# Side-chain substitutions in a minibinder against GrpE

The target is protein GrpE from Campylobacterota: MSKKNKRPEESEKKLSREEEKKKNESQEPEELEEFGCEEKLADCQKEVEEYKDRYLRAHADFENMKKRLEKDKSTAVMYANEAFATDLLSVIDTFENALASIDKIQGDEAVEKIKEGIALTYEQLLKVLKKHGVEEIANEGVFDPHVHQVVQQVESDAHEQNEIVHVLQKGYKLRDRVLRPSMVSTKK

The starting minibinder is: SSEVREEIEKILEEIEEKEEKSPPPMRPILRVLEELLRALAKKNGDDSEAIIKIFKELVEAFA

Here is the predicted structure of the unmutated complex.
Amino acid sequence: MSKKNKRPEESEKKLSREEEKKKNESQEPEELEEFGCEEKLADCQKEVEEYKDRYLRAHADFENMKKRLEKDKSTAVMYANEAFATDLLSVIDTFENALASIDKIQGDEAVEKIKEGIALTYEQLLKVLKKHGVEEIANEGVFDPHVHQVVQQVESDAHEQNEIVHVLQKGYKLRDRVLRPSMVSTKK
Amino acid sequence: SSEVREEIEKILEEIEEKEEKSPPPMRPILRVLEELLRALAKKNGDDSEAIIKIFKELVEAFA
């Protein structure tokens, strides 16, 4: 089955001796060169299409990787301080215990100024954490198991079922990620 | 007493070391703790031992 019907010159090979000789010198080399050139052109065109496909796929892959890397960078920046913020929760807990202990210490005006200074330092620490995206978990209403951990149930006439009664340990989140749940008691 | 002052100096040295190792946002917190502890050191009397213990615990809580 030949595409040799694309070689319309098959009947031309029966030309006269002089025309055949003249035609063979220009036609047969040109037909062989044209036929070989047409095959080489088709091969080059196919190769160009293959490189174009490779380029388009590579470009699409690059754009997809760029989008993924931009998202990963945004997430990494957003949560870069997670480990540090988690470690600072123990510092917050220590300040709260310290303030509770220091309230039991009676003293003169100098002692009271130092107590006040520690309390102000604690508030400054909370402000610094908030500036970096660390906030206390809200503890109003009915507990939310995504951000609260119920550690005991209590009786309360003033609360509805499963409503938070006491916050036993403050929980914190870094933006949308829970660092530590609030430990709460709820209405039985 | 000289034992109380020696303990305060040890805590002050620890604050300075941790301040150098701390991220910039924590350095002002540690400086305020240092200022408060120096103010405590100027107070006469040994009644400060409980407060010094509290400062030690606070400073130790920093990584």
């Amino acid at each position: 089955m030949s595409k040799k019907n694309k070689r319309p010159e098959e009947s031309e090979k029966k030309l006269s001796r002089e025309e055949e000789k003249k035609k063979n010198e220009s036609q047969e080399p040109e037909e062989l060169e044209e036929f070989g050139c047409e095959e080489k052109l088709a091969d080059c065109q196919k190769e160009v299409e293959e490189y174009k496909d490779r380029y388009l796929r590579a470009h699409a892959d690059f754009e997809n990787m760029k989008k993924r890397l931009e998202k990963d960078k945004s997430t990494a920046v957003m949560y870069a301080n997670e480990a540090f913020a988690t470690d600072l929760l123990s510092v917050i807990d220590t300040f709260e215990n310290a303030l509770a202990s220091i309230d039991k210490i009676q003293g003169d005006e100098a002692v009271e100024k130092i107590k006040e200074g520690i309390a102000l330092t604690y508030e400054q620490l909370l402000k610094v954490l908030k500036k970096h995206g660390v906030e206390e978990i809200a503890n109003e209403g009915v507990f939310d198991p995504h951000v609260h951990q119920v550690v005991q149930q209590v009786e309360s006439d003033a609360h509805e079922q499963n409503e938070i009664v006491h916050v036993l340990q403050k929980g914190y989140k870094l933006r949308d990620r829970v660092l530590r749940p609030s430990m709460v008691s709820t209405k039985k | 007493s000289s034992e109380v002052r020696e303990e305060i100096e040890k805590i002050l040295e620890e604050i300075e070391e941790k301040e150098e190792k701390s991220p910039p946002p924590m350095r002002p917190i540690l400086r305020v703790l240092e200022e408060l502890l120096r103010a405590l050191a100027k107070k006469n009397g040994d009644d400060s031992e409980a407060i010094i213990k509290i400062f030690k615990e606070l400073v130790e809580a920093f990584a």

All structures and effects described here come from computation, and none has been measured.

(1) L36H, in helix 2 of the binder, sharply lowers predicted affinity relative to the starting design, which remains the template, the best design so far. Leucine lies against target G117 and I118, whereas histidine reaches only G117. Glycine leaves a shallow spot on a helix surface, and a rigid, polar ring probably fits it less well than an aliphatic chain.

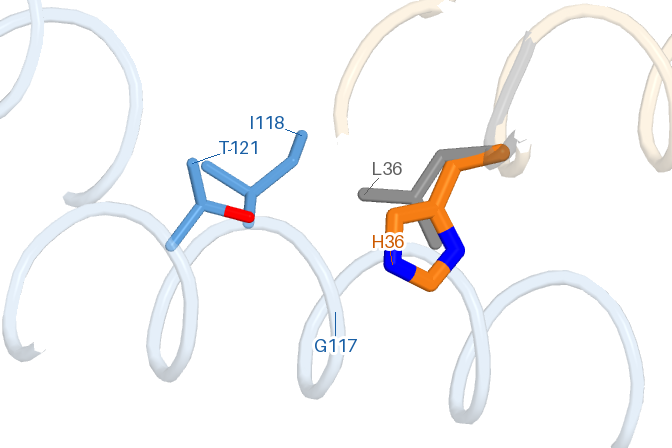
L36H beside target G117, I118 and T121, with the old side chain in gray, the new one in orange and target residues in blue. These views use one predicted model apiece and draw its polar contacts as dashes; the text follows the consensus of the predictions, so the two can differ.

(2) The combination P28Y, A50Y, L58T and F62Y is strongly disfavored by the calculation, and no reliable binding pose emerges. In the template, P28 only grazes target Q124 and A50 meets I105, while L58 covers T94, F95 and A98, and F62 covers V91 and F95. Adding hydroxyl groups over this largely nonpolar stretch may be costly, but the individual effects cannot be separated.

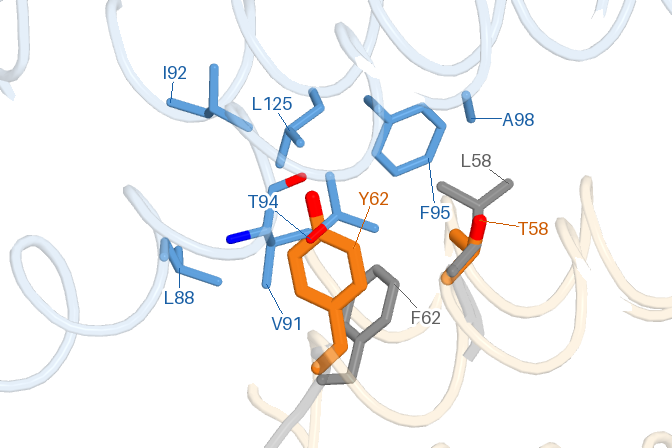
F62Y and L58T, laid onto the template's pose, near target V91, T94, F95 and A98.

(3) With P23A, M26F, L33I and A61P, predicted affinity falls steeply. The model cannot place this variant with confidence. Template residues P23 and M26 share target F84, L33 meets F95 and T121, and A61 meets V91 and T94. Proline at 61 could distort the end of helix 3, although the altered shapes of the other side chains may matter as much.

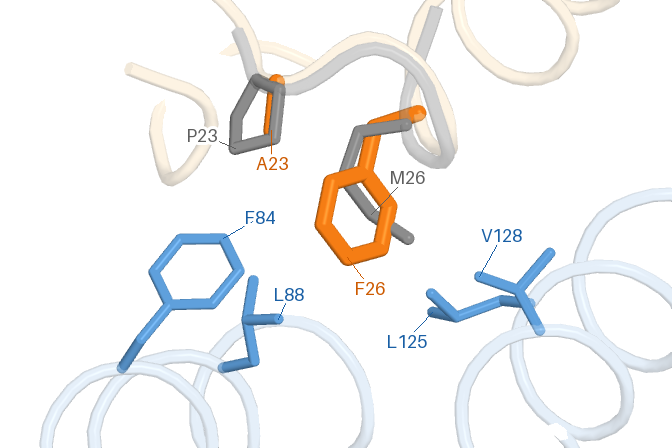
M26F and P23A with target F84, L88, L125 and V128.

(4) Predicted affinity decreases greatly for P25E, M26V, A50E and I51L together. Methionine at 26, in helix 2, spans target F84, L88, L125 and V128, but the shorter valine keeps only F84. E25 merely brushes V128 and H132, where proline rested against H132. In helix 3, position 50 retains target I105, and position 51 trades V111 for I105. The thinner packing around 26 is a plausible cause, though it is not isolated.

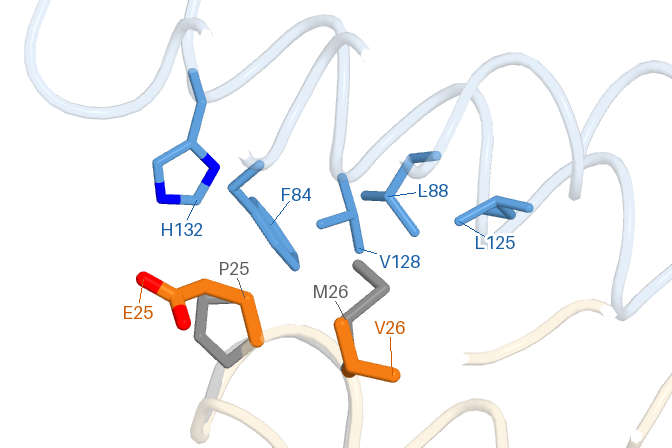
M26V and P25E with target F84, L88, L125, V128 and H132.

(5) I51V, in helix 3, causes a large fall in predicted affinity. Isoleucine rests on target V111, while valine, one carbon smaller, makes only glancing contact with I105 and I114. Binder P25, M26 and L33 also lose contacts farther away, although L58 gains target I118. A side chain too short for this site may let the whole binder settle differently.

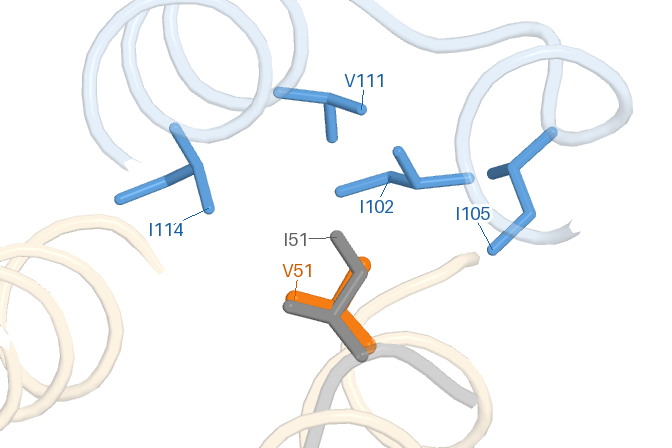
I51V among target I102, I105, V111 and I114.

(6) The calculation heavily disfavors M26W, P28L, K43V and F55W as a set, and leaves the pose uncertain. Tryptophans replace both the flexible M26 and F55, which sits on target I114 and I118, so crowding is a reasonable suspicion. The variant also enlarges peripheral P28 and removes the long lysine that reaches target A110 and V111 from a binder loop.

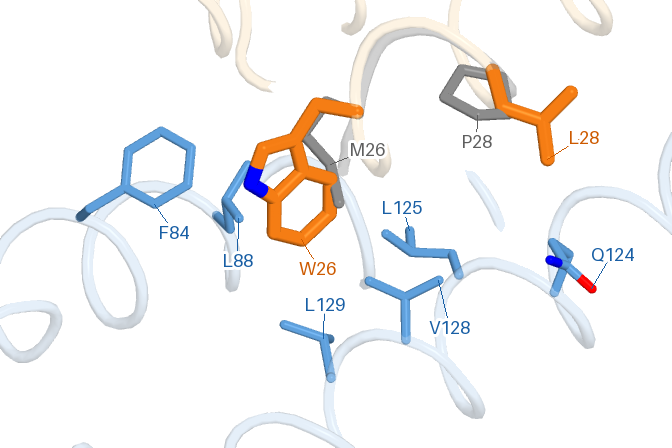
M26W and P28L near target F84, L88, Q124, L125 and V128.

(7) F55E alone lowers predicted affinity drastically. The phenylalanine projects from helix 3 onto target I114 and I118, and with glutamate no dependable pose is found. Isoleucines offer nothing to compensate a carboxylate for the water it sheds, so this position appears to need a nonpolar side chain.

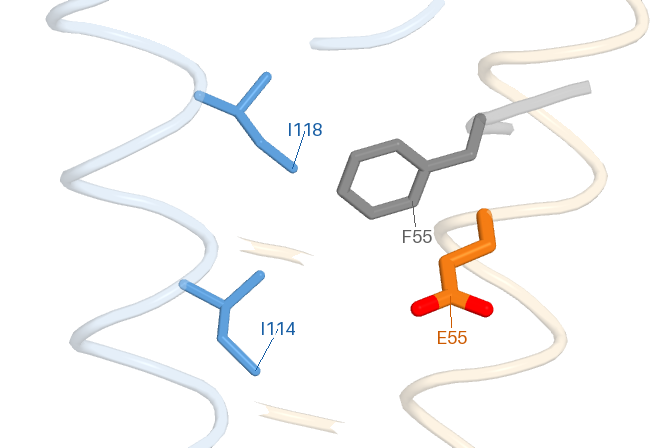
F55E facing target I114 and I118.

(8) For P23V, L33R, E57L and F62I, predicted affinity again drops far below that of the template. No convincing complex is modelled. Arginine introduces charge where L33 meets target F95 and T121, and isoleucine removes the ring that covers V91 and F95. Either might be responsible, but the substitutions at P23, beside target F84, and E57, at the fringe of T94, cannot be excluded.

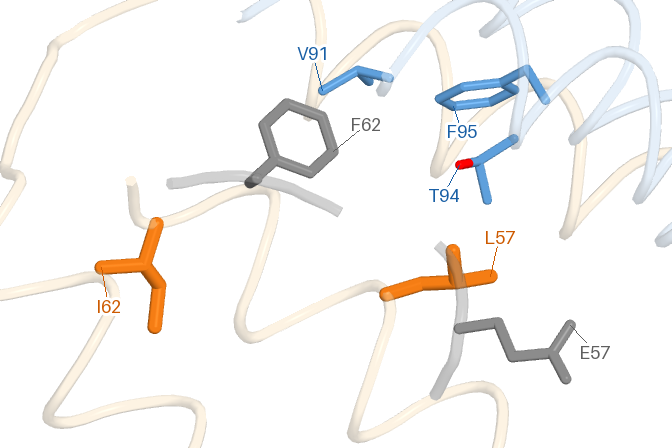
F62I and E57L, laid onto the template's pose, with target V91, T94 and F95.

(9) I29Y, in helix 2, is strongly disfavored by the calculation. Tyrosine keeps isoleucine's contacts with target Q124 and L125 and adds T121. Its neighbors lose ground, however: binder P25 leaves H132, M26 leaves V128 and V32 leaves T121. The bulky ring seems to gain its own contact at the expense of the helix around it.

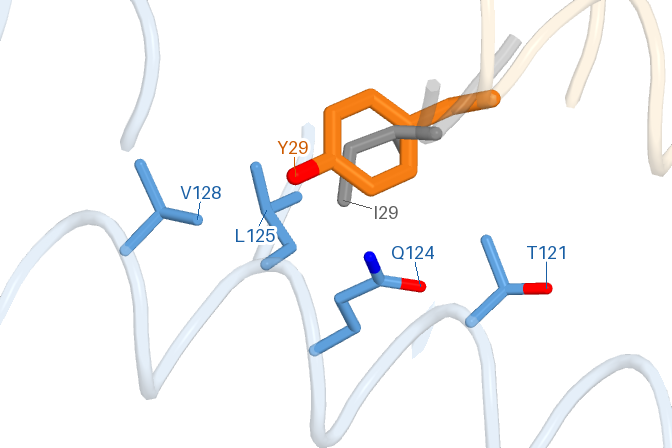
I29Y with target T121, Q124, L125 and V128.

(10) A large decrease in predicted affinity accompanies P23Y, M26Y, V32L and L33A. The variant has no well-defined pose. It brings two large rings toward target F84, lengthens the side chain beside T121 and strips away most of the one that meets F95. Crowding in one place and a cavity in another could both contribute.

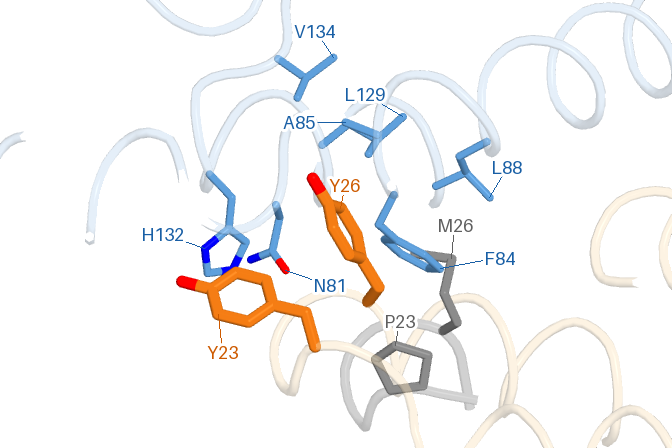
M26Y and P23Y near target F84, A85, L88, L129 and H132.

(11) L36Y makes predicted affinity fall sharply. The leucine that fits against target G117 and I118 gives way to a much larger side chain, and the model no longer finds a trustworthy pose. Taken with histidine, the result suggests that this site accommodates rings poorly.

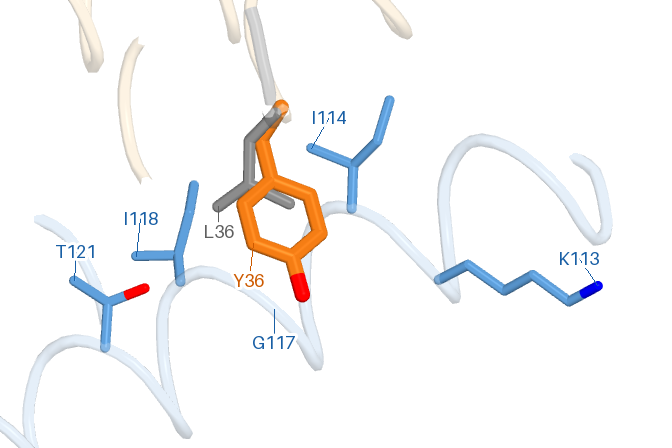
L36Y with target K113, I114, G117, I118 and T121.

(12) Together, L36T, K43L, E57S and L58Y are disfavored by a wide margin in the calculation, and the binding arrangement is unresolved. Threonine shortens the side chain over target G117 and I118, while tyrosine enlarges the one over T94, F95 and A98. Both could upset close packing, but their effects are confounded with those at binder positions 43 and 57.

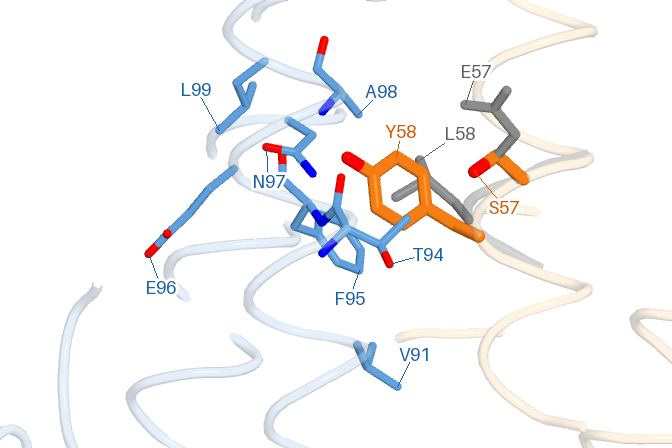
L58Y and E57S, laid onto the template's pose, near target V91, T94, F95 and A98.

(13) With I51M, predicted affinity increases, and this variant becomes the template. Methionine gives up isoleucine's contact with target V111 and extends from helix 3 to I105, I114 and K115. Its long, unbranched chain can probably follow a recess that valine fails to fill. Reach and shape thus appear to matter here, beyond nonpolar character alone.

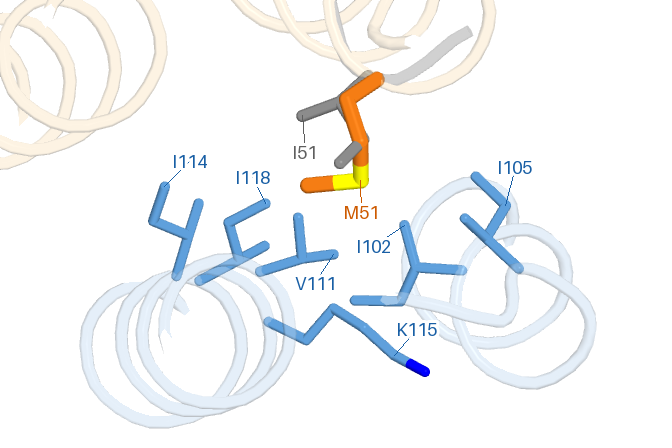
I51M among target I102, I105, V111, I114 and K115.

(14) S22L, V32R, A50E and A63P, added to the M51 template, are favored by the calculation, and all are carried forward. Neither S22, in a loop, nor the terminal A63 has a persistent target contact. L22 now meets target F84, and P63 meets F84, D87 and L88. R32 and E50 retain T121 and I105, respectively, presumably through their carbon stems, and binder M51 gains I102. Fuller coverage around F84 is an attractive explanation, but no substitution can be credited individually. A50E also occurs in the strongly disfavored variant 4.

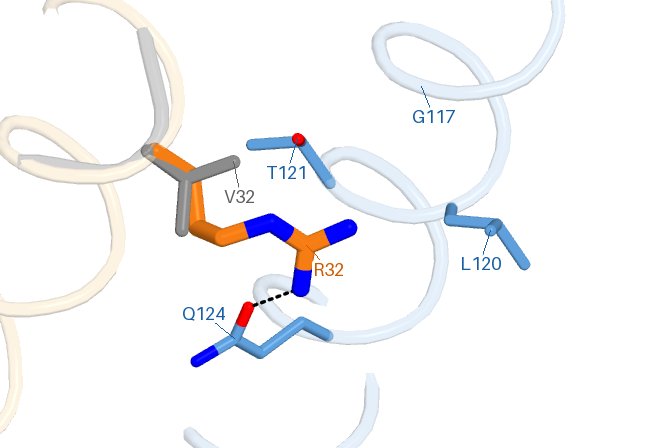
V32R with target G117, L120, T121 and Q124.

(15) A39K leaves predicted affinity essentially unchanged, and the template stands. Alanine and lysine at this helix 2 position both touch target I114. The lysine finds no additional partner, and its charged tip may simply point into solvent.

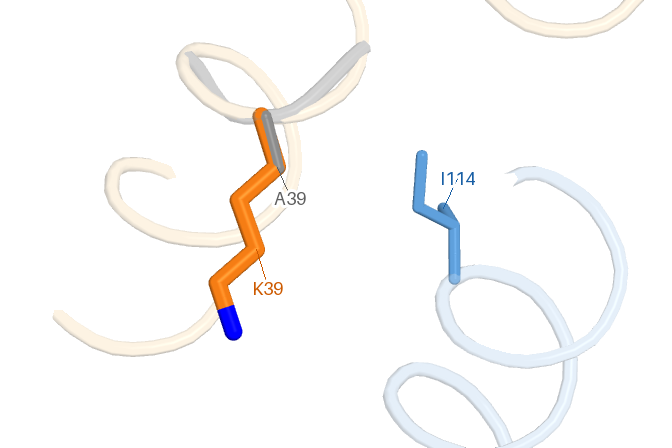
A39K beside target I114.

(16) The calculation is nearly indifferent to L36K, which is not adopted. In the current template, leucine touches target I114, G117 and I118. Lysine keeps only G117, and binder P63 loses D87. These contacts do not explain the tolerance, since histidine also keeps only G117 and fares far worse. A flexible chain may adapt where a ring cannot, though the rings were tried on an earlier template.

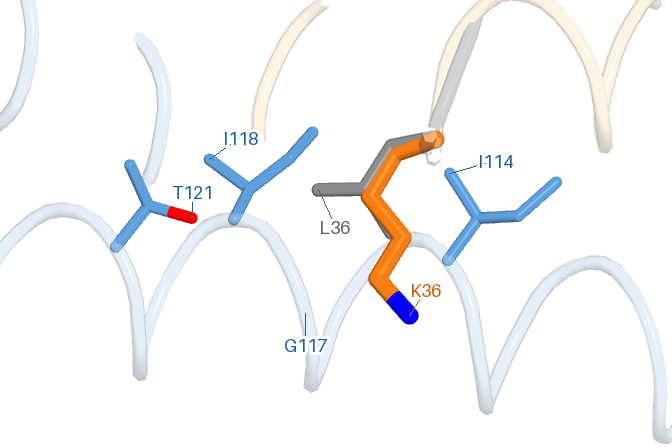
L36K with target I114, G117, I118 and T121.

The best design overall is variant 14, which carries S22L, V32R, A50E, I51M and A63P. Its predicted affinity is far above that of the starting design, and its interface is modelled with confidence, including a salt bridge from binder K43 to target D108.

Its sequence is: SSEVREEIEKILEEIEEKEEKLPPPMRPILRRLEELLRALAKKNGDDSEEMIKIFKELVEAFP

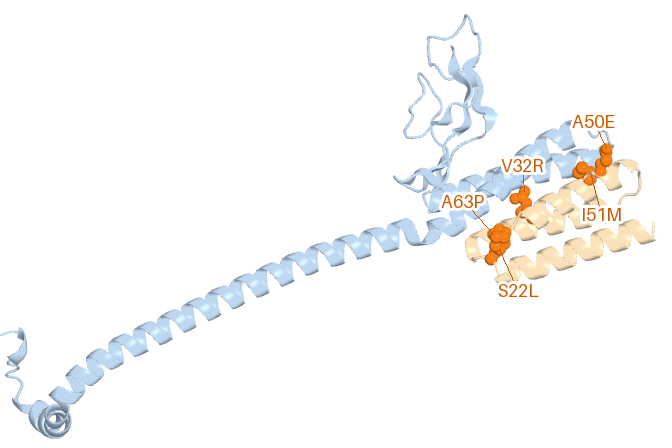
The final complex, with the target in pale blue, the binder in pale orange and the side chains that differ from the start as orange spheres.

For GrpE, the predictions favor a mostly nonpolar face formed by binder helices 2 and 3. The clearest preferences are for a long, flexible methionine at 51, among target I102, I105, I114 and K115, and for nonpolar phenylalanine at 55, on I114 and I118. Compact isoleucine suits position 29, over Q124 and L125, and a chain without a ring suits position 36, over G117.

Binder M26, L33, L58 and F62 cover much of the remaining nonpolar surface, and L22 and P63 extend the coverage around target F84, although these positions were varied only in combination. Long charged side chains appear acceptable at 32, 39 and 50, and lysine is tolerated at 36. The predictions weigh against shortening position 51, placing a carboxylate at 55, and introducing tyrosine at 29 or either histidine or tyrosine at 36.